Mutating a minibinder against a DUF3303 protein

The target is a DUF3303 domain-containing protein from Streptomycetaceae.

Target sequence: MRVLLTVQMDTEKANKAITGKTLAHTMKSVFERIKPEAAYFGTKDGMRTAYVVFELDEPSDIPTVAEPFFQDLGAKVTFMPVMNFDEVQAGLQKVGAS

Starting binder sequence: SESKAEKIEREVKEYLEAIMALSAKIPGYFDDKTLDLSLKVGDLPFQYEQAIKKGASDEELEKIAKEWLDTAIELLEYLIKVYKEIKKENS

Structure prediction before any mutation:
């Protein structure tokens, strides 16, 4: 299932991770595991925020992705089901067929 | 009136739009350089916001905004090189 992972980082922990050069290490480690389709980095609510689109194979994979962000970045983490444009069209076609 | 830093910020946003559009054409491409530059591009707006909150001078804000612009340009140039290489391999 395609999901949007949102990682809103605690400011103090993210400061330490950037100063200690561990933020990039944490991101690289997770990205090697999940192989994201897309990732964008910016701010939200005055906090550093990552937006990552990837394929979540099963719910038991959630801790393997979320725990590094909880532990290293004190992050607020969300997983939201999303669709690309083709998936929206396919879903609307199913609605019309039912 | 709009400051020099604010003009640079507007220009950065144009580059970010180009980065997003190009990234959509090379999905899943995350080598070390792409990730390092992307993290820096994402951190500089946080630095800019923090500097405003601390009452930074116009000169300090211009330095942060210029670094943000320079980093966004570097990322875009790199992504263009990556895109061209992928298209060459797939042609």
């Amino acid at each position: 299932m395609r999901v949007l992972l949102t990682v809103q980082m605690d400011t103090e922990k993210a400061n330490k991770a950037i100063t200690g050069k561990t933020l990039a290490h944490t991101m690289k480690s997770v990205f090697e595991r999940i192989k994201p389709e897309a990732a964008y980095f910016g701010t939200k609510d005055g906090m550093r925020t990552a937006y990552v689109v990837f394929e979540l194979d099963e719910p038991s994979d959630i801790p393997t992705v979320a725990e590094p962000f909880f532990q290293d970045l004190g992050a607020k983490v969300t997983f939201m089901p999303v669709m690309n444009f083709d998936e929206v069209q396919a879903g609307l076609q199913k609605v019309g067929a039912s | 009136s709009e400051s020099k830093a604010e003009k640079i910020e507007r220009e950065v946003k144009e580059y970010l739009e180009a980065i997003m559009a190009l990234s959509a054409k090379i999905p899943g491409y995350f080598d070390d350089k792409t990730l390092d530059l992307s993290l820096k591009v994402g951190d500089l707006p946080f630095q800019y916001e923090q500097a405003i909150k601390k009452g930074a001078s116009d000169e300090e804000l211009e330095k942060i905004a210029k670094e943000w612009l320079d980093t966004a340009i570097e990322l875009l140039e790199y992504l263009i090189k990556v895109y061209k290489e992928i298209k060459k391999e797939n042609s």

All structures and binding effects described here are computed rather than measured.

Round 1 makes E17G in the binder's first helix and L39I in its second. This binder is predicted to hold the target better than the starting design. Position 17 has no steady contact either way. I39 keeps target A24 and F41 but trades M27 for L23. Binder D43 also gains target I18, while binder D36 loses its salt bridge to target K28. Isoleucine may fit this hydrophobic patch better, though its effect is not isolated. Both mutations enter the parent, the best design so far, on which each round builds.

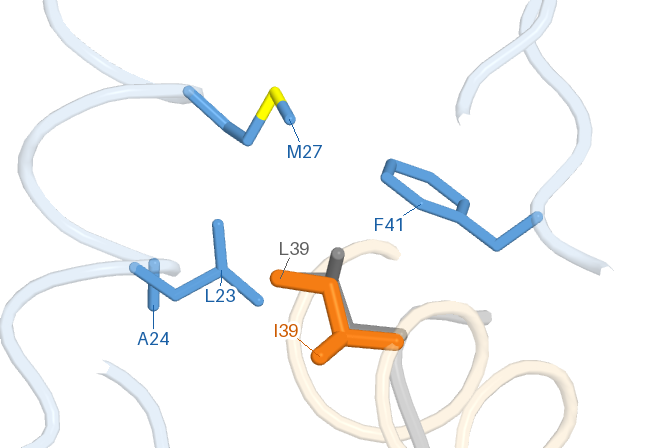
L39I beside target L23, A24, M27 and F41, with the old side chain gray, the new one orange and target residues blue. Throughout, dashed lines are the polar contacts of just the one model drawn; the discussion ignores those that don't recur across predictions.

Round 2 combines F30L, in the loop after helix 1, with L35V and E49M in helix 2. Affinity is estimated to be lower than the parent's. L30 loses target F31, E37 and A38, V35 no longer reaches target M27 or F41, and M49 gives up the hydrogen bond to target T43. The salt bridge to target K28 shifts from binder D32 to D36. Any of these changes could contribute, and the parent stays.

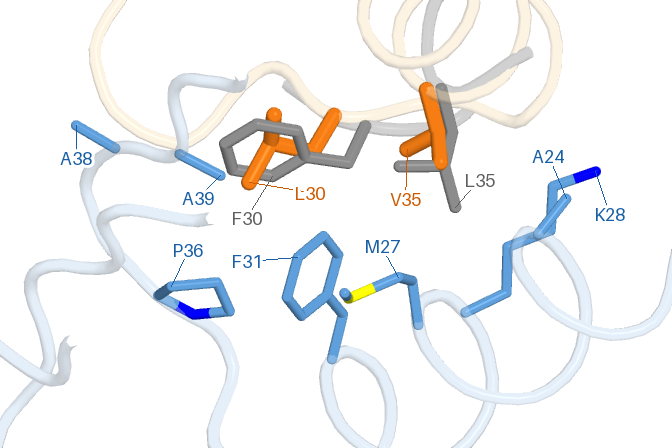
F30L and L35V with target M27, K28, F31, P36 and A39.

Round 3 brings S23I in helix 1, with D43P and F46M in helix 2. Modelled affinity decreases sharply, and the binder cannot be placed reliably. In the parent, D43 pairs with target R48, and F46 lies against target T11 and G46 through R48. Proline removes that charge and probably distorts the helix, though losing the ring may matter too.

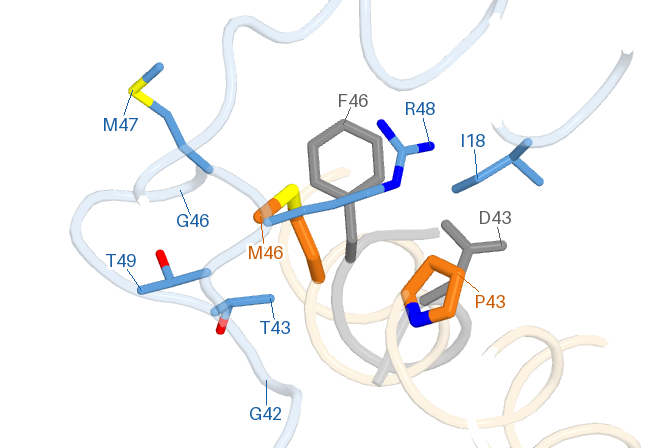
F46M and D43P laid onto the parent's pose, near target I18, G46, M47 and R48.

Round 4 makes L22V in helix 1, and L61I and E62V in helix 3. Predicted affinity goes up. None of these positions steadily touches the target before or after, so the contacts do not explain the gain. All three mutations are carried forward.

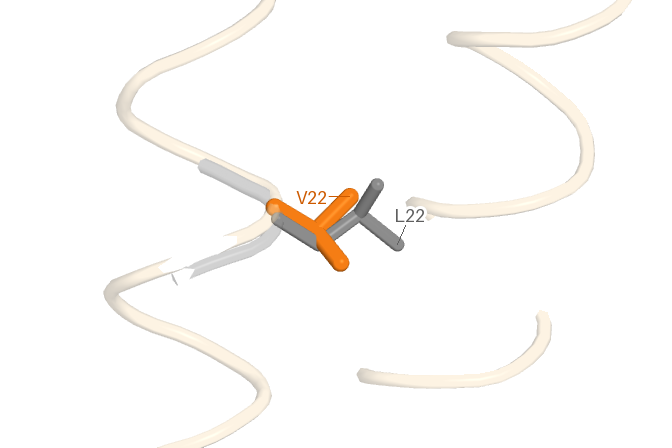
L22V, with no target residue close enough to draw.

Round 5 puts L35F, I39G and D43N into helix 2. This binder is expected to stick far less well than the parent, and it has no dependable pose. Glycine strips away the side chain that meets target L23, A24 and F41, asparagine cannot form the salt bridge to target R48, and phenylalanine may crowd the space by target M27 and F31.

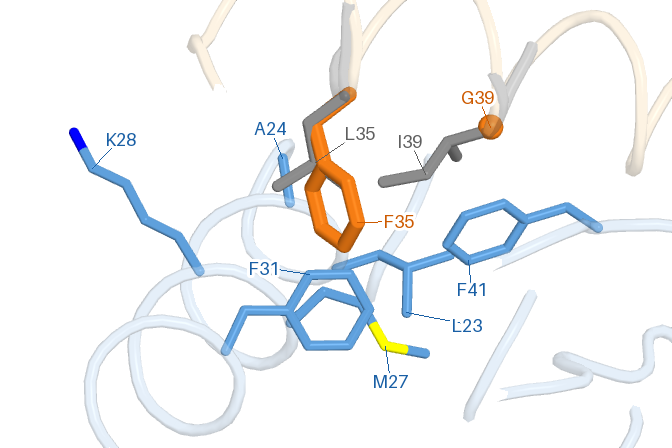
L35F and I39G laid onto the parent's pose, near target L23, A24, M27, F31 and F41.

Round 6 pairs P27Y in the loop with G42K in helix 2. Estimated affinity is far below the parent's, and the binding mode is uncertain. Binder P27 only grazes target E37, and binder G42 only grazes target F41 through T43. Even so, proline may set the loop's shape, and glycine may allow a close approach that lysine blocks.

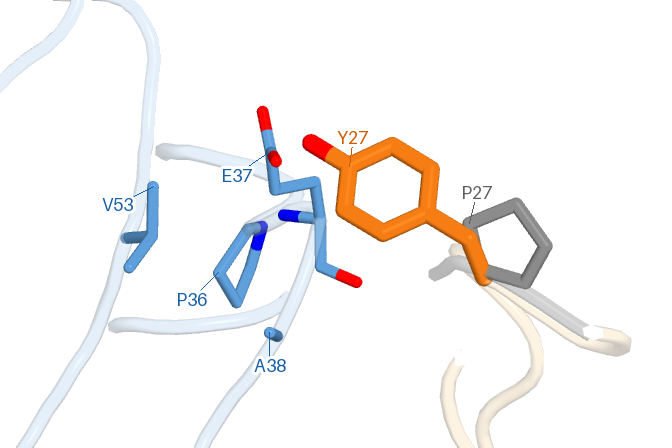
P27Y laid onto the parent's pose, near target P36, E37, A38 and V53.

Round 7 tries I39Q and E49Y in helix 2. Computed affinity decreases greatly, with no trustworthy placement of the binder. Judging from the parent, glutamine would press a polar amide against target L23 and F41, while tyrosine would replace the carboxylate that hydrogen-bonds to target T43. Either could be costly.

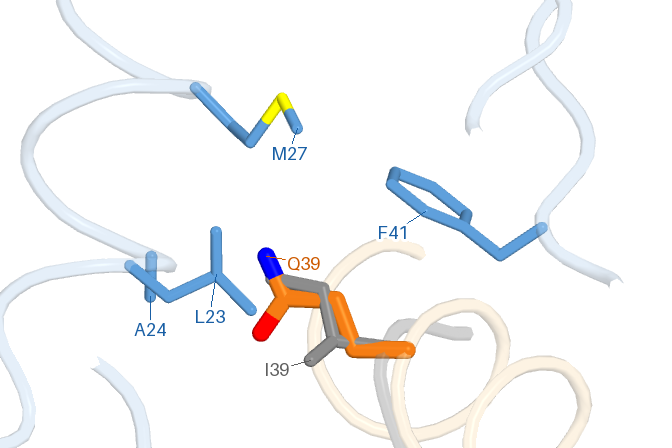
I39Q with target L23, A24, M27 and F41.

Round 8 makes G28W and F30I in the loop and D32E in helix 2. Predicted affinity goes down steeply. The backbone hydrogen bond between binder G28 and target E37 disappears. W28 instead lies on target F31, P36, A38 and A39, the surface binder F30 covers in the parent, and I30 has no steady partner. E32 does not keep the salt bridge to target K28. The new packing apparently cannot make up for what is lost.

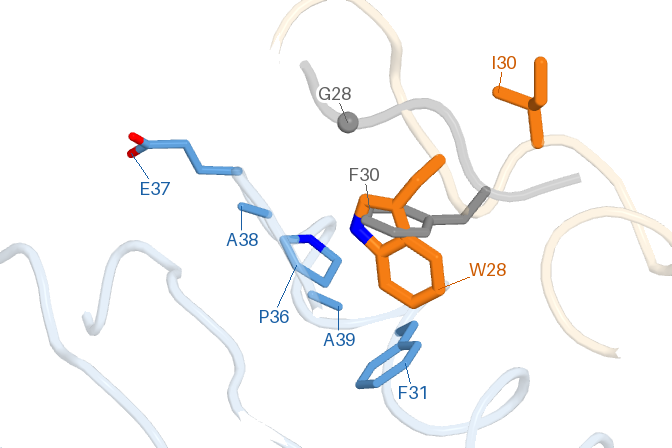
F30I and G28W with target F31 and P36 through A39.

Round 9 combines F30M in the loop with P45A in helix 2. The binder bearing them is predicted to stick better than the parent, and both are kept. M30 only brushes target F31 and A39, and A45 only brushes target T43, so both make less contact than the residues they replace. Binder F46, however, settles against target M47. Removing a proline may relax the helix, but neither mutation is tested alone.

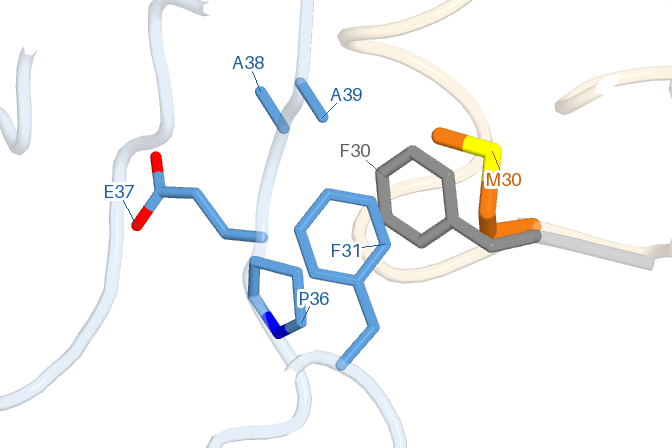
F30M with target F31 and P36 through A39.

Round 10 makes D36N and F46Y in helix 2. Affinity is estimated to be close to the parent's. Position 36 just skims target A24 with either side chain. Y46 loses target T11 but keeps G46, M47 and R48, suggesting that the ring still does most of its job. The parent is unchanged.

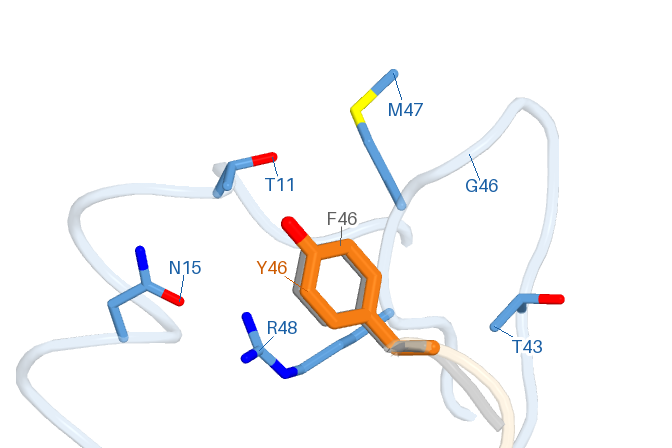
F46Y with target T11, G46, M47 and R48.

Round 11 pairs F46Y with S23M in helix 1. Modelled affinity decreases. M23 rests on target Y40, as the serine does, while Y46 now loses both target T11 and M47. Binder L35 gains target F31. Since F46Y is tolerated alongside D36N, suspicion falls on the bulkier M23 or on the combination.

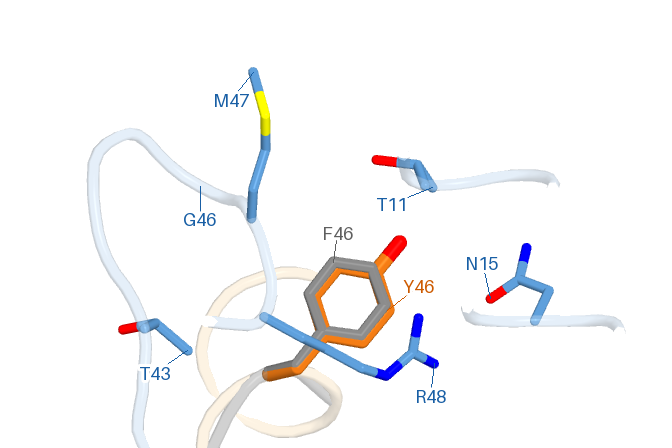
F46Y amid target T11, N15, T43 and G46 through R48.

Round 12 introduces L35I and I39D in helix 2. Predicted affinity drops a long way, and no reliable complex emerges. In the parent's arrangement, aspartate would bury a charge against target L23, A24 and F41, which seems the likeliest cause. Isoleucine's different branching at 35 might also disturb the fit against target M27.

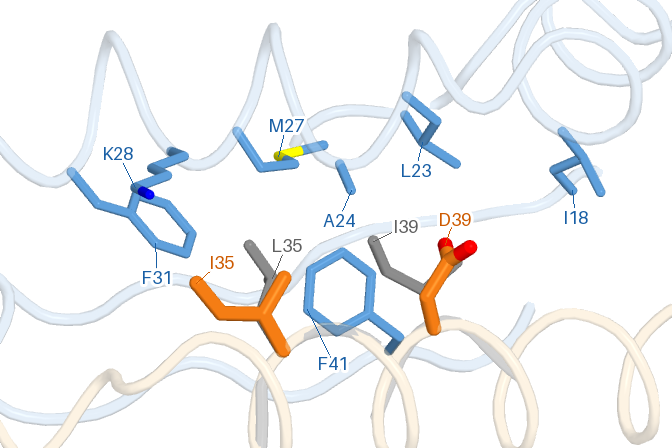
L35I and I39D laid onto the parent's pose, near target L23, A24, M27, K28 and F41.

Round 13 makes M20F in helix 1 and E49L in helix 2. This binder is expected to hold the target less well than the parent. F20 still sits on target Y40. L49 still touches target T43, but its hydrocarbon side chain cannot accept a hydrogen bond. That loss echoes E49M and is a plausible cause, though the ring at 20 may contribute.

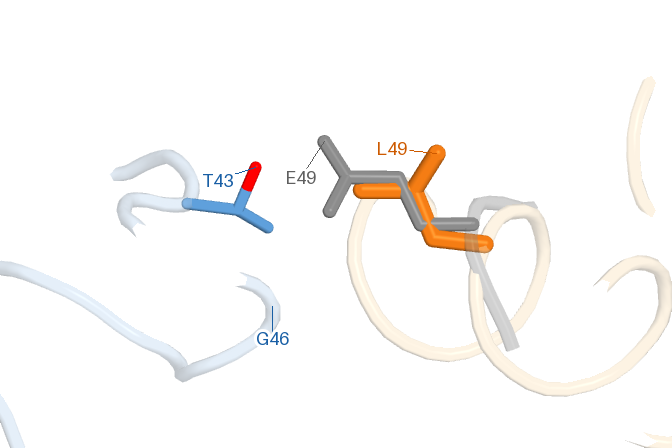
E49L with target T43 and G46.

Round 14 tries A45E and E49S, a turn apart on helix 2. Estimated affinity is about that of the parent. S49 lets go of target T43, but E45 lies against target G42 and T43 and hydrogen-bonds to both the threonine's side chain and its backbone. The carboxylate seems able to serve from either position. Neither mutation is kept.

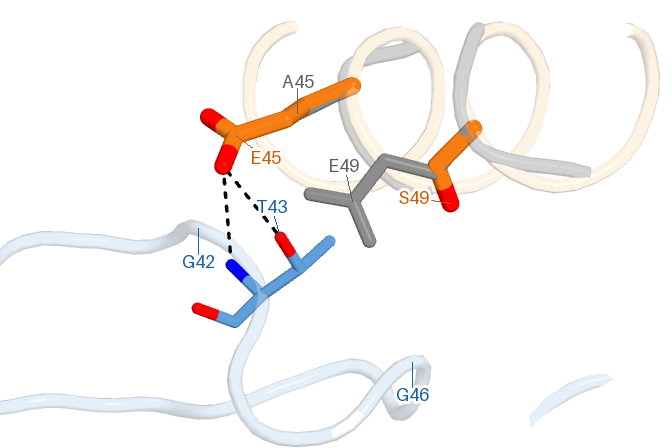
A45E and E49S with target G42, T43 and G46.

Round 15 puts I39V and K53F into helix 2. Computed affinity decreases. Valine, one carbon smaller, keeps target L23 and F41 but loses A24, while position 53 has no steady contact either way. Binder D32 and L35 gain packing against target K28 and F31, respectively. An underfilled patch at 39 is the natural reading, although an indirect effect of K53F is possible.

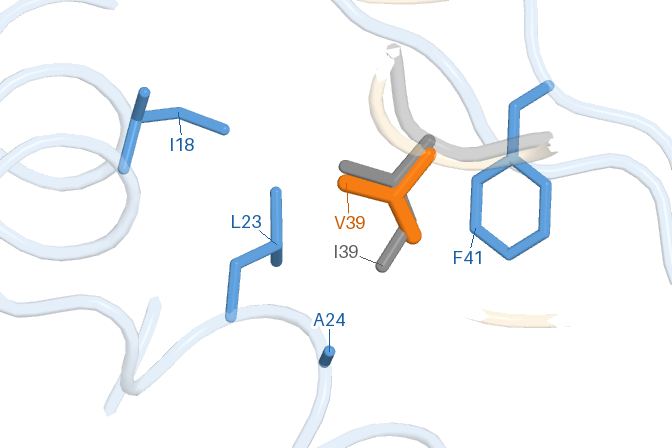
I39V with target I18, L23, A24 and F41.

Round 16 makes G42L and F46Q in helix 2. Predicted affinity falls heavily, and the binder's position is unresolved. Glutamine removes the ring that spans target T11 and G46 through R48, and leucine adds bulk where the helix passes target F41 through T43. As with G42K, crowding is plausible but not isolated.

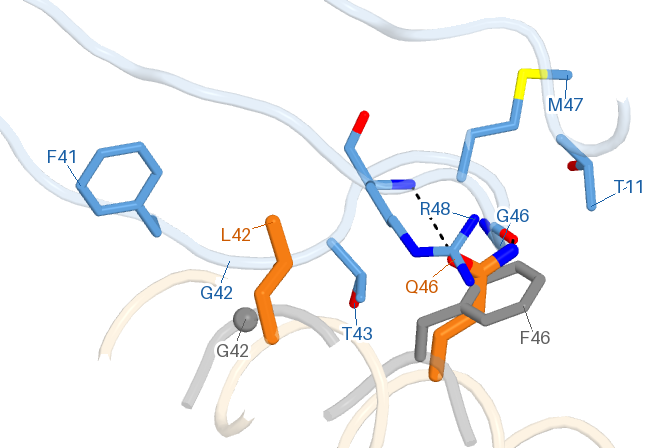
F46Q and G42L with target T11, F41 through T43, and G46 through R48.

Round 17 combines A45N and E49H in helix 2. This binder is predicted to stick far worse than the parent. H49 scarcely reaches target T43. N45 meets target G42 and T43 and hydrogen-bonds to the threonine, but lacks the backbone bond seen with E45. A neutral amide may be a poor substitute for glutamate here, though the contacts hardly explain so large a loss.

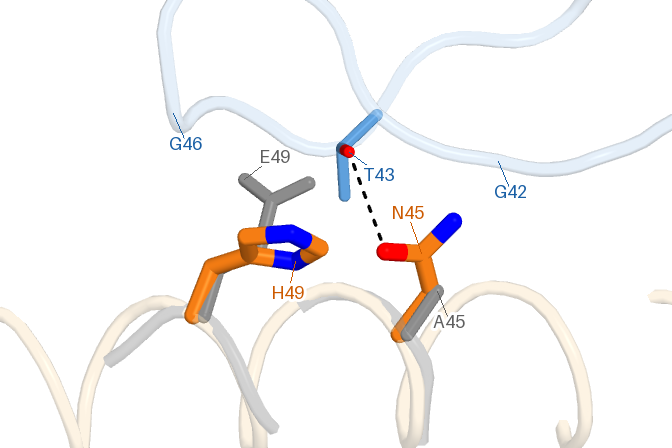
A45N and E49H with target G42, T43 and G46.

Round 18 makes A18G, I52V and E89A, one in each helix. Affinity is estimated to be near the parent's. None of these positions has a steady target contact before or after, which fits the lack of effect. The parent stays.

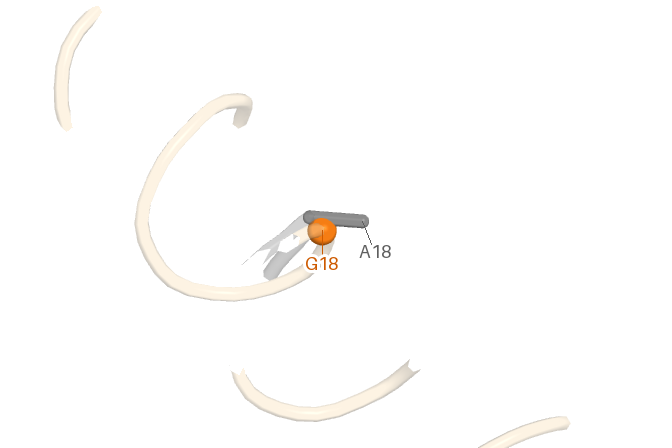
A18G, with no target residue close enough to draw.

The best design overall comes from round 9. It carries E17G, L22V, F30M, L39I, P45A, I61 from L61I, and E62V, and is predicted to bind far better than the start, with a confidently modelled interface.

Final sequence: SESKAEKIEREVKEYLGAIMAVSAKIPGYMDDKTLDLSIKVGDLAFQYEQAIKKGASDEEIVKIAKEWLDTAIELLEYLIKVYKEIKKENS

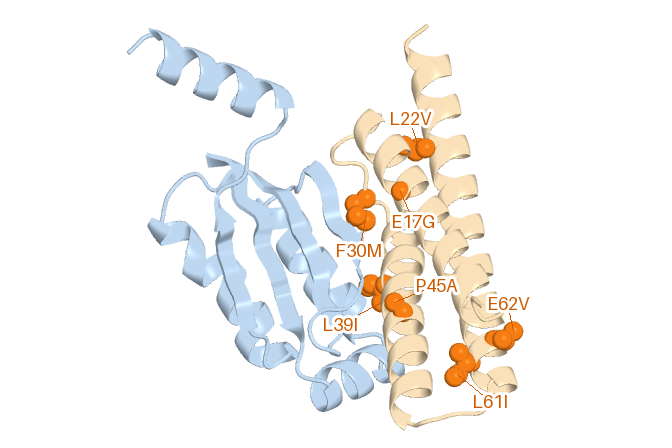
The final complex, with the target pale blue, the binder pale orange and side chains that differ from the start as orange spheres.

The predictions favor a binder whose second helix carries most of the interface. Leucine at 35 and isoleucine at 39 cover target L23, A24, M27 and F41, with binder S38 alongside. An aromatic ring at 46 lies on target G46 through R48, and aspartates at 32 and 43 pair with target K28 and R48. A glutamate at 49, or alternatively at 45, hydrogen-bonds to target T43. Beyond this helix, binder M20 and S23 rest on target Y40, and the backbone of binder G28 bonds to that of target E37. Position 30 need not be aromatic.

Because mutations always come in groups, what to avoid is an inference. The predictions disfavor designs with a smaller, polar or charged residue at 39, bulk in place of the glycines at 28 and 42, no aspartate at 43, no ring at 46, or no glutamate within reach of target T43.